The target is the UPF0250 protein AMJ58_02220, from unclassified Gammaproteobacteria.

Target sequence: MSGHDDLFEFPCEFPIKVMGHDTEAFRSLTLAIVERHAGPLPATRISQRSSSRGRFLSMTYTITAQSRDQLDDIYRELSASGVVLVAL

Starting nanobody (VHH), numbered sequentially along the chain: EVQLVESGGGLVQAGGSLRLSCAASGSISGINSMRWYRQAPGKQRELVASIFSGGLTTYVDSVKGRFTISRDNAENTLYLQMNSLKPEDTAVYYCWDLQDFENEIHYWGQGTQVTVSS

Structure prediction before any mutation:
Amino acid sequence: MSGHDDLFEFPCEFPIKVMGHDTEAFRSLTLAIVERHAGPLPATRISQRSSSRGRFLSMTYTITAQSRDQLDDIYRELSASGVVLVAL
Amino acid sequence: EVQLVESGGGLVQAGGSLRLSCAASGSISGINSMRWYRQAPGKQRELVASIFSGGLTTYVDSVKGRFTISRDNAENTLYLQMNSLKPEDTAVYYCWDLQDFENEIHYWGQGTQVTVSS
């Protein structure tokens, strides 16, 4: 997902969506990264969806984003994690 | 249907440079993320570089500062510029793309050989 800072008013609800192989490392690391920057997320802010044969997993973490810088930092760390195939 | 075709490999002396291309053909509805991998004989395929839809790039430590991944969306082509090549970079290089998450549609290229002589 590409952000256009001039299109967002902060704070705002922002659904961070990542896709990877369905592994414990993908689930735990992506959650840890998001929570480090945005604080603990209740289960109602976390959703997941498996691909049709279970090869891939999509995690959606809905945060109250405080700034463009916060989002950029989250996406940078997710991308550098090694477990994220797609970040939207 | 999408096909990925790598090119630009070859034999090069240590310290040299190569530019790999991965051309995507067929009906492209969007490329979400593309990656370069490599596989040396007798070893597992390993990630080399990734480029994400937002333009962010990442690299394995052994190639940082030497390799650059880039994408030309108008040409549907992914590139890997490889500078300061070392014998350890000898491998078959593959590109990879995830086109459709729900239906698990992803593509590998056929690979291009890179051989770095000392």

All structures and binding effects described here are computed, and none has been measured.

The binder carrying S33N/S53D is predicted to underperform the starting design, which remains the running best. Before the swaps, binder Ser33 in CDR1 hydrogen-bonds to the backbone of target Leu85, while binder Ser53 in CDR2 only grazes target Ala87 and Leu88. The variant cannot be placed on the target with confidence, so its contacts are unknown. Asparagine may be too long to reproduce the hydrogen bond, or aspartate may be unwelcome beside nonpolar residues, but the two effects cannot be separated.

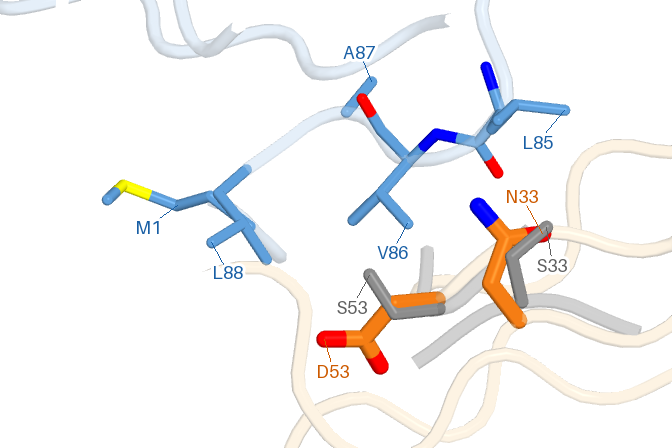
S33N/S53D near target Leu85, Val86, Ala87 and Leu88, with the variant laid onto the earlier design's pose, old side chains in gray, new ones in orange and target residues in blue. Throughout, dashed lines are the polar contacts of just the one model drawn; some don't hold up in repeat predictions, and the text doesn't count them.

If we introduce W96V, we expect looser binding. Binder Trp96 in CDR3 rests against Leu85, a strand residue of the target, and with valine in its place no reliable binding mode emerges. Valine is also hydrophobic but much shorter, so it probably cannot reach the surface that the indole ring covers.

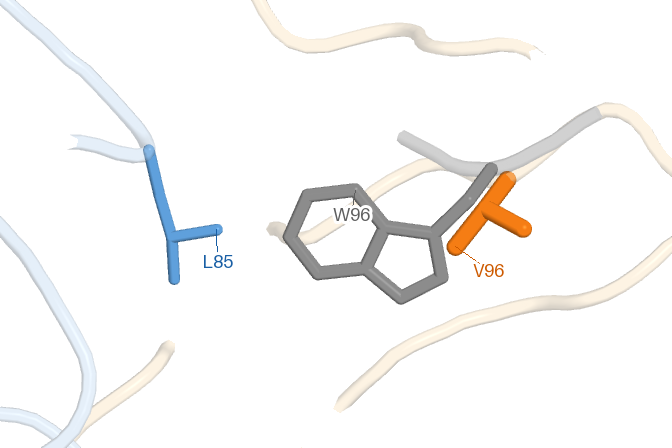
W96V beside target Leu85, with the variant laid onto the earlier design's pose.

F101L, applied to this binder, yields a looser predicted binder of the target. Binder Phe101 in CDR3 lies against target Met19, Arg49, Ser50, Ser51, Phe56, Leu57 and Ser58, whereas the position of the leucine variant is uncertain. Leucine keeps the nonpolar character but lacks the broad, flat ring, which suggests that shape matters at this site.

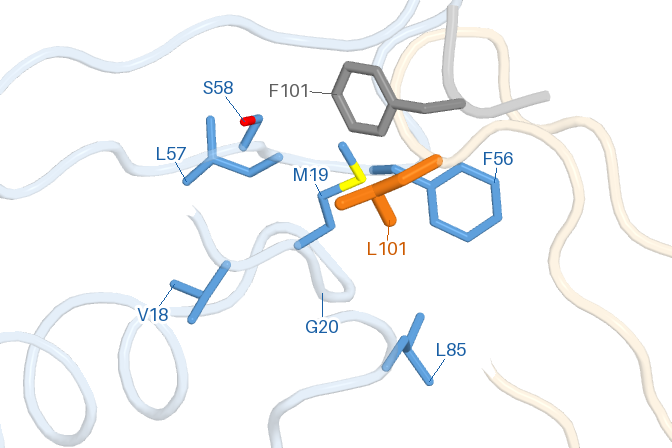
F101L near target Met19, Phe56, Leu57 and Ser58, with the variant laid onto the earlier design's pose.

If S33I/E102S is tested, it should come out behind the running best. Binder Glu102 in CDR3 forms a salt bridge with target Arg49, and its main chain hydrogen-bonds to target Ser52. The variant gives no dependable model of the complex. Serine at 102 lacks the charge for the salt bridge, and isoleucine at 33 lacks a hydroxyl to offer the backbone of target Leu85, so either swap could be responsible.

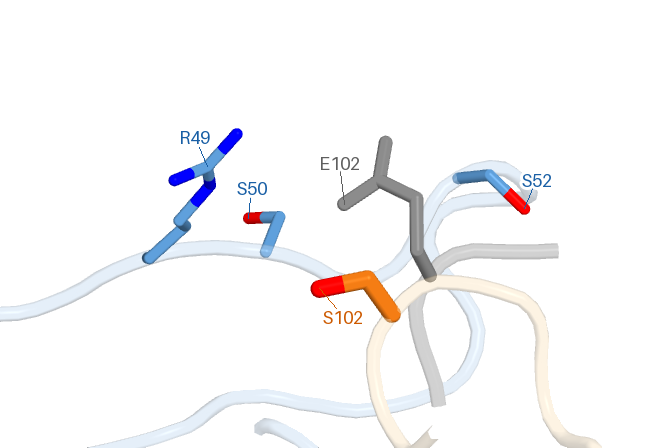
The E102S swap with target Arg49, Ser50 and Ser52.

The predicted effect of F101H/E104S is to reduce binding relative to the running best. Binder Glu104 in CDR3 sits against a target loop and the neighboring Phe56, hydrogen-bonding to Ser51 and to the backbone of Arg53, Gly54 and Arg55. The variant's placement is unresolved. Serine is probably too short to replace a carboxylate that gathers these backbone groups, and histidine brings a smaller, more polar ring to the site of binder Phe101. Neither swap can be blamed individually.

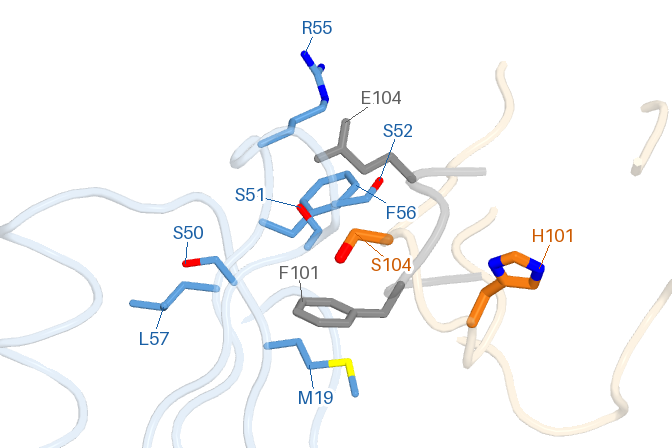
F101H/E104S near target Met19, Ser51, Arg55 and Phe56, with the variant laid onto the earlier design's pose.

S33Y appears in the calculations to impair binding to the target. Binder Ser33 hydrogen-bonds to the main chain of target Leu85, and no trustworthy arrangement is found once it becomes tyrosine. Tyrosine retains a hydroxyl but holds it at the far end of a large ring. The likely requirement is a hydroxyl close to the binder's own backbone, which the earlier asparagine and isoleucine also lack.

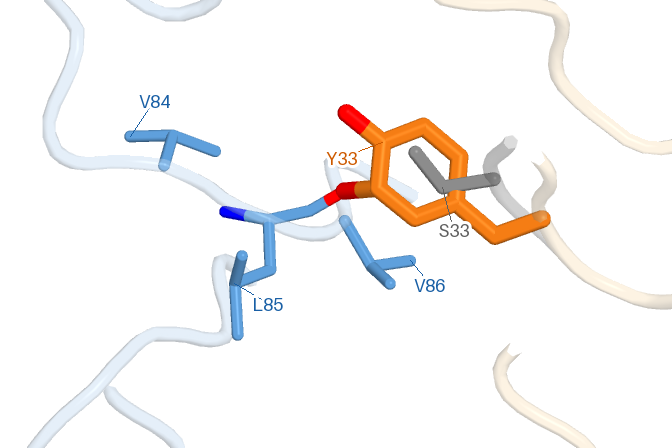
S33Y with target Val84, Leu85 and Val86.

The binder carrying E104D is predicted to underperform the running best. The hydrogen bonds from binder Glu104 to target Ser51 and the Arg53 to Arg55 backbone cannot be confirmed for aspartate, because the complex is no longer well defined. The charge is unchanged and the side chain is only one methylene shorter, so reaching this loop seems to take the full length of glutamate.

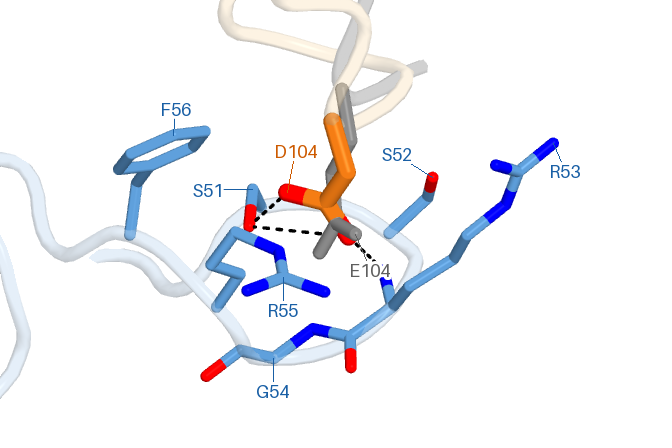
E104D with the target stretch from Ser51 to Phe56.

If we introduce F101M, the expected result is looser binding. Methionine replaces the binder ring that lies against target Met19, Phe56 and their neighbors, and the variant settles into no convincing position. A flexible nonpolar chain thus does no more than leucine to preserve the predicted complex, strengthening the inference that the site prefers a rigid, flat hydrophobic group.

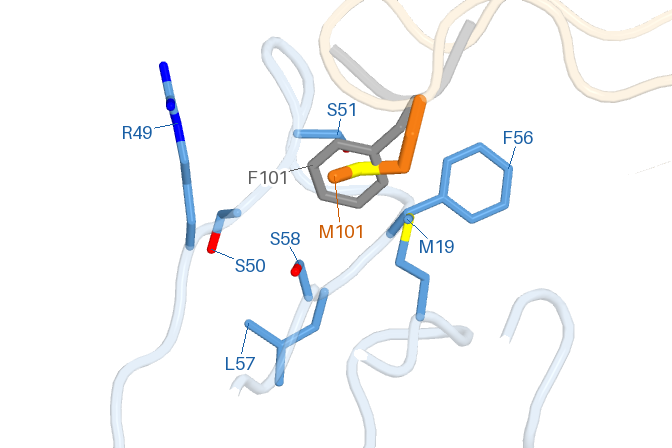
F101M with target Met19, Arg49, Phe56 and Ser58.

L98G, applied to this binder, yields a looser binder in the prediction. Binder Leu98 in CDR3 leans on target Phe56, while the glycine variant cannot be reliably positioned. Removing the side chain gives up a hydrophobic contact and may also make CDR3 more flexible, which would raise the cost of ordering it against the target.

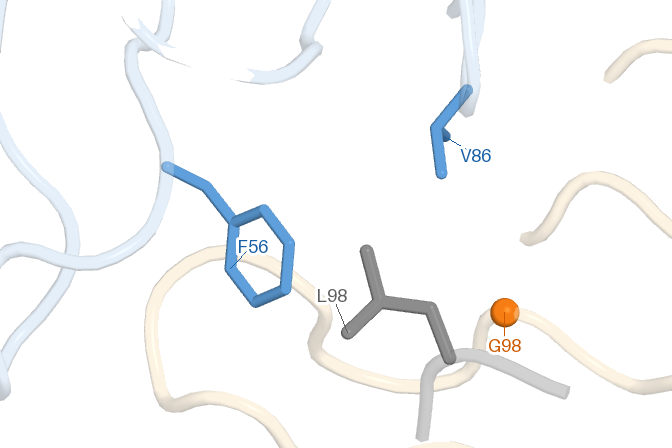
L98G with target Phe56 and Val86.

If F52Q is tested, it should come out about level with the running best, and it is not carried forward. Binder Phe52 in CDR2 covers target Ser79, Val84 and Leu85, whereas glutamine only brushes Ser79, Leu85, Val86 and Ala87. Elsewhere, binder Leu98 gains a contact with target Val86, which may offset the lighter packing. This aromatic ring seems more dispensable than those at binder positions 96 and 101.

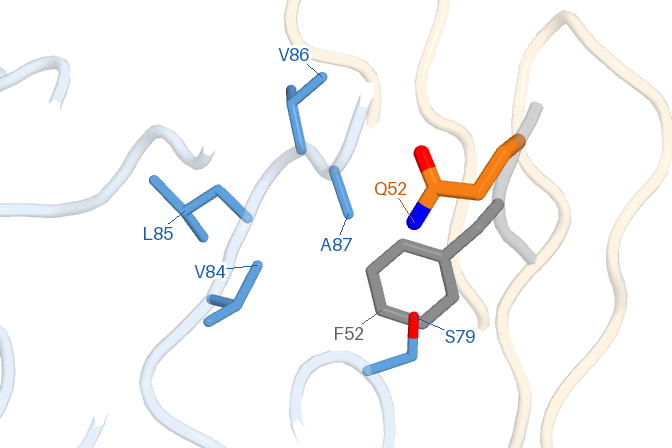
F52Q with target Ser79, Val84, Leu85, Val86 and Ala87.

The predicted effect of H106D is to improve binding, and this variant becomes the running best. Binder His106 in CDR3 lies against target Phe56, while the new aspartate forms a salt bridge with target Arg55 instead. The target carries Arg49, Arg53 and Arg55 in and around one loop, so an additional negative charge plausibly suits this region better than a largely neutral imidazole.

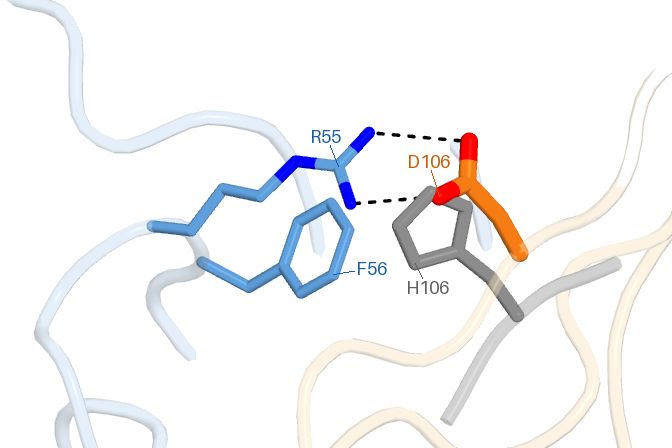
H106D with target Arg55 and Phe56.

S33T appears in the calculations to improve binding, and it joins H106D in the running best. Binder Thr33 keeps the hydrogen bond that serine makes to the backbone of target Leu85, while binder Phe101 loses its contact with target Ser51. These contacts do not explain the gain. Threonine is, however, the only replacement tried here that keeps a hydroxyl where serine has it, and its methyl group may help hold that hydroxyl in position.

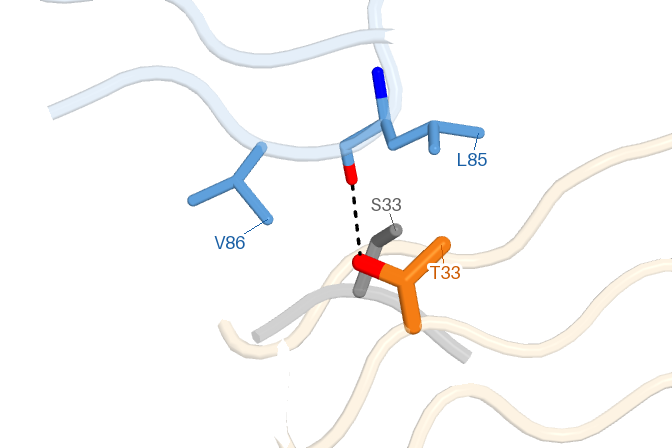
S33T with target Leu85 and Val86.

The binder carrying T58L/F101Y is predicted to underperform the running best by a wide margin. In the running best, binder Thr58 in CDR2 meets Ser79 and Ala80 on a target helix, and binder Phe101 contacts target Met19, Phe56, Leu57 and Ser58. The variant has no credible placement. Leucine may crowd the helix, or the tyrosine hydroxyl may not fit a site suited to a plain phenyl ring, and the paired swaps leave this open.

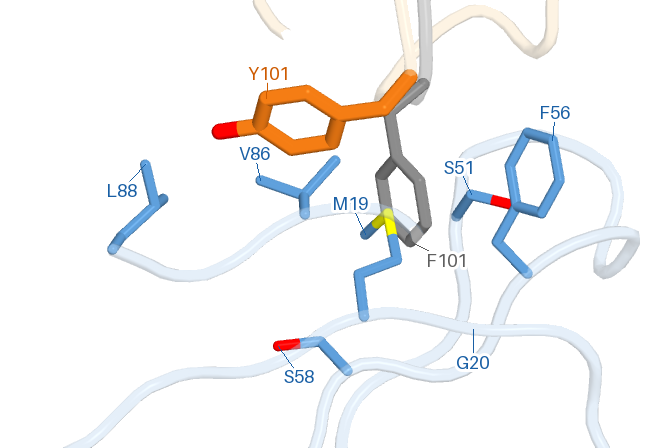
The F101Y swap with target Met19, Ser51, Phe56 and Ser58.

If we introduce E102D, we expect roughly steady binding, and the running best keeps its glutamate. Binder Asp102 preserves both the salt bridge with target Arg49 and the main-chain hydrogen bonds with target Ser52. The long, mobile arginine can probably adjust to a shorter partner, and main-chain bonds depend little on side-chain length. This contrasts with binder position 104, where the carboxylate must meet the less adaptable target backbone.

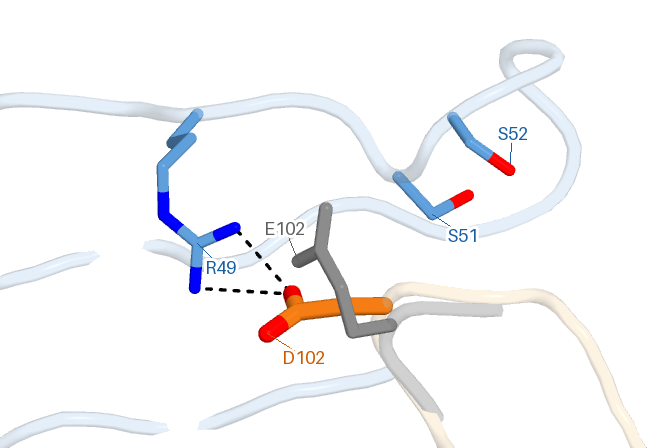
E102D with target Arg49, Ser51 and Ser52.

E104Q, applied to this binder, yields a much looser predicted binder of the target. In the running best, binder Glu104 makes a salt bridge with target Arg53 in addition to its hydrogen bonds within the loop. With glutamine, the binding mode becomes uncertain. The amide has the same reach, but it is neutral and replaces an accepting oxygen with a donor group. Together with the aspartate variant, this suggests that the position needs both length and negative charge.

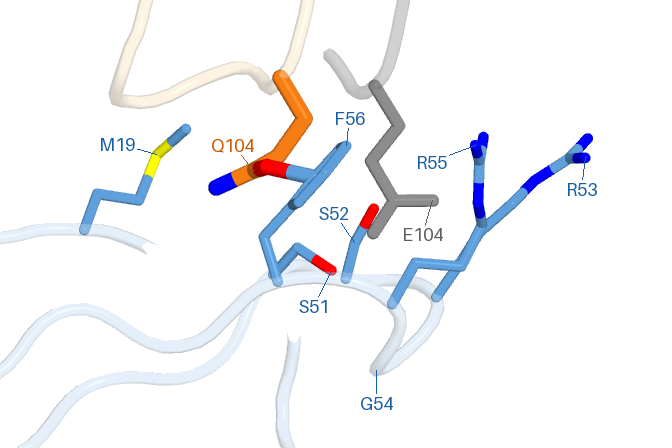
E104Q with target Ser51, Arg53, Gly54, Arg55 and Phe56.

If D106S is tested, it should come out far behind the running best. Binder Asp106 pairs with target Arg55, and the serine variant yields no well-supported complex. Serine has neither the charge of aspartate nor the ring with which the original histidine meets target Phe56, so it probably leaves the position without a useful interaction.

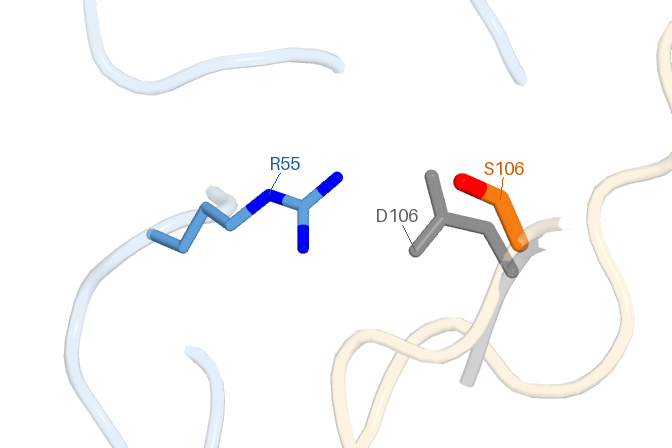
D106S with target Arg55.

The predicted effect of L98A is to reduce binding sharply. Binder Leu98 contacts target Phe56, and with alanine the binder's position is again in doubt. Alanine restricts the backbone more than glycine does, yet neither is tolerated, which points to lost hydrophobic bulk as the likely common cause.

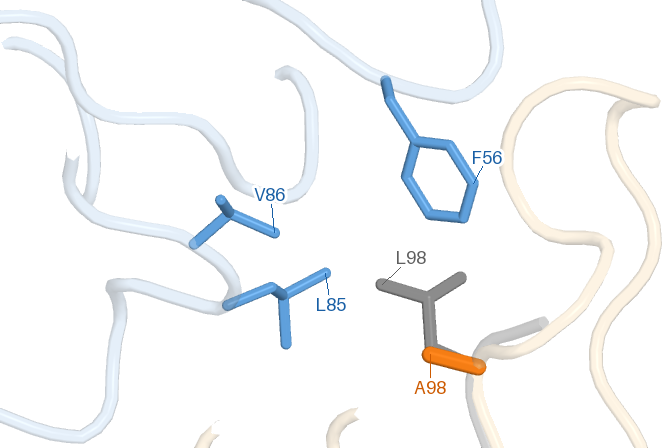
L98A near target Phe56, Leu85 and Val86, with the variant laid onto the earlier design's pose.

L98W appears in the calculations to improve binding, and it is added to the running best. Where binder Leu98 touches target Phe56, tryptophan spreads across Met19, Phe56, Leu85 and Val86. Other contacts form as well: binder Arg35 with target Leu85, binder Trp96 with target His21, and binder Phe101 with target Ser50. The indole seems to cover a hydrophobic patch on the target's strands that leucine only partly reaches, in keeping with the poorer results for glycine and alanine.

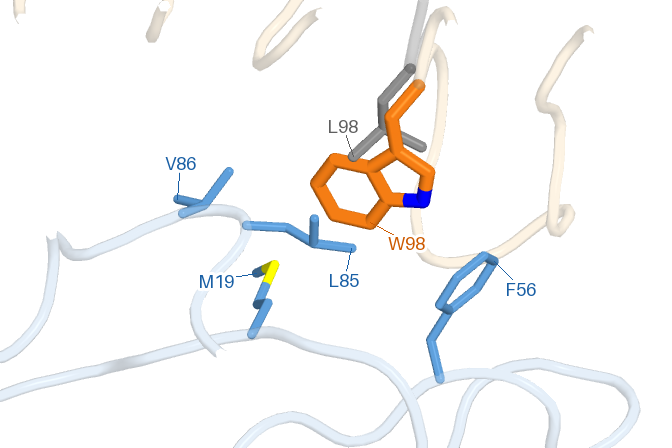
L98W with target Met19, Phe56, Leu85 and Val86.

The binder carrying S53P/L56R is predicted to outperform the running best, and both swaps are kept. In CDR2, binder Ser53 has no persistent target contact at this stage, whereas proline rests against target Val86. Binder Leu56 skims target Ser79, and arginine makes similarly faint contact with Arg76 and Ser79. Proline may add nonpolar packing and stiffen the loop, while the contacts offer no clear role for arginine. Since the swaps arrive together, neither can be credited alone.

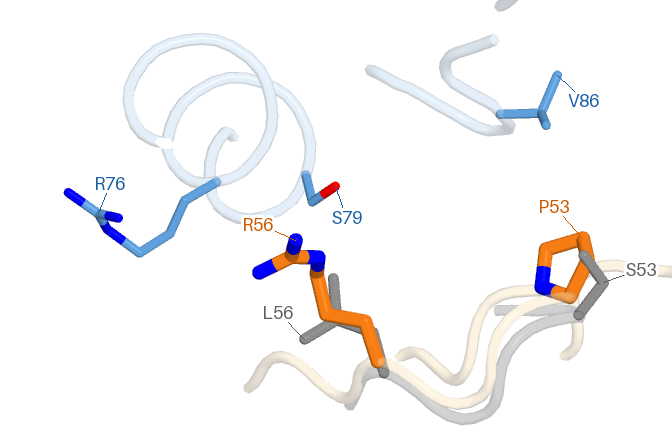
S53P/L56R with target Arg76, Ser79 and Val86.

The best design overall carries S33T/S53P/L56R/L98W/H106D. It has a confidently modelled interface and is predicted to bind far better than the starting nanobody.

Final sequence: EVQLVESGGGLVQAGGSLRLSCAASGSISGINTMRWYRQAPGKQRELVASIFPGGRTTYVDSVKGRFTISRDNAENTLYLQMNSLKPEDTAVYYCWDWQDFENEIDYWGQGTQVTVSS

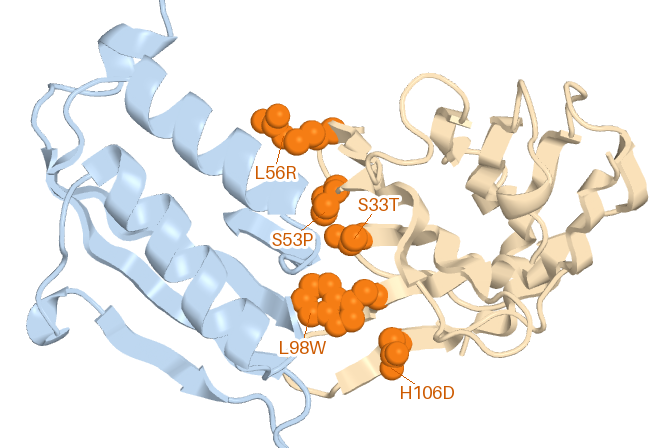
The whole final complex, with the target in pale blue, the binder in pale orange and the side chains that differ from the start as orange spheres.

On the target's strand surface around Met19, Phe56, Leu85 and Val86, the predictions favor large, flat hydrophobic side chains from CDR3: the binder's Trp96, Trp98 and Phe101. They disfavor valine at 96, glycine or alanine at 98, and leucine or methionine at 101. Histidine and tyrosine at 101 also occur in poorer variants, although only alongside other swaps.

At the target's arginine-rich loop, the predictions favor acidic binder residues. Position 104 calls for glutamate, whose length and charge suit the loop backbone and target Arg53, and shortening or neutralizing it is best avoided. Position 102 accepts either glutamate or aspartate opposite target Arg49. At position 106, aspartate opposite target Arg55 is preferred to histidine and strongly preferred to serine.

Along the target backbone at Leu85, the predictions favor a small hydroxyl side chain at binder position 33, with threonine ahead of serine and bulky tyrosine to be avoided. Nearby, binder Arg35 hydrogen-bonds to the backbone of target Gly82 and Val84 in the final model, although its importance is untested. CDR2 appears to allow some latitude, with phenylalanine and glutamine about equal at 52, and Pro53 and Arg56 favored as a pair.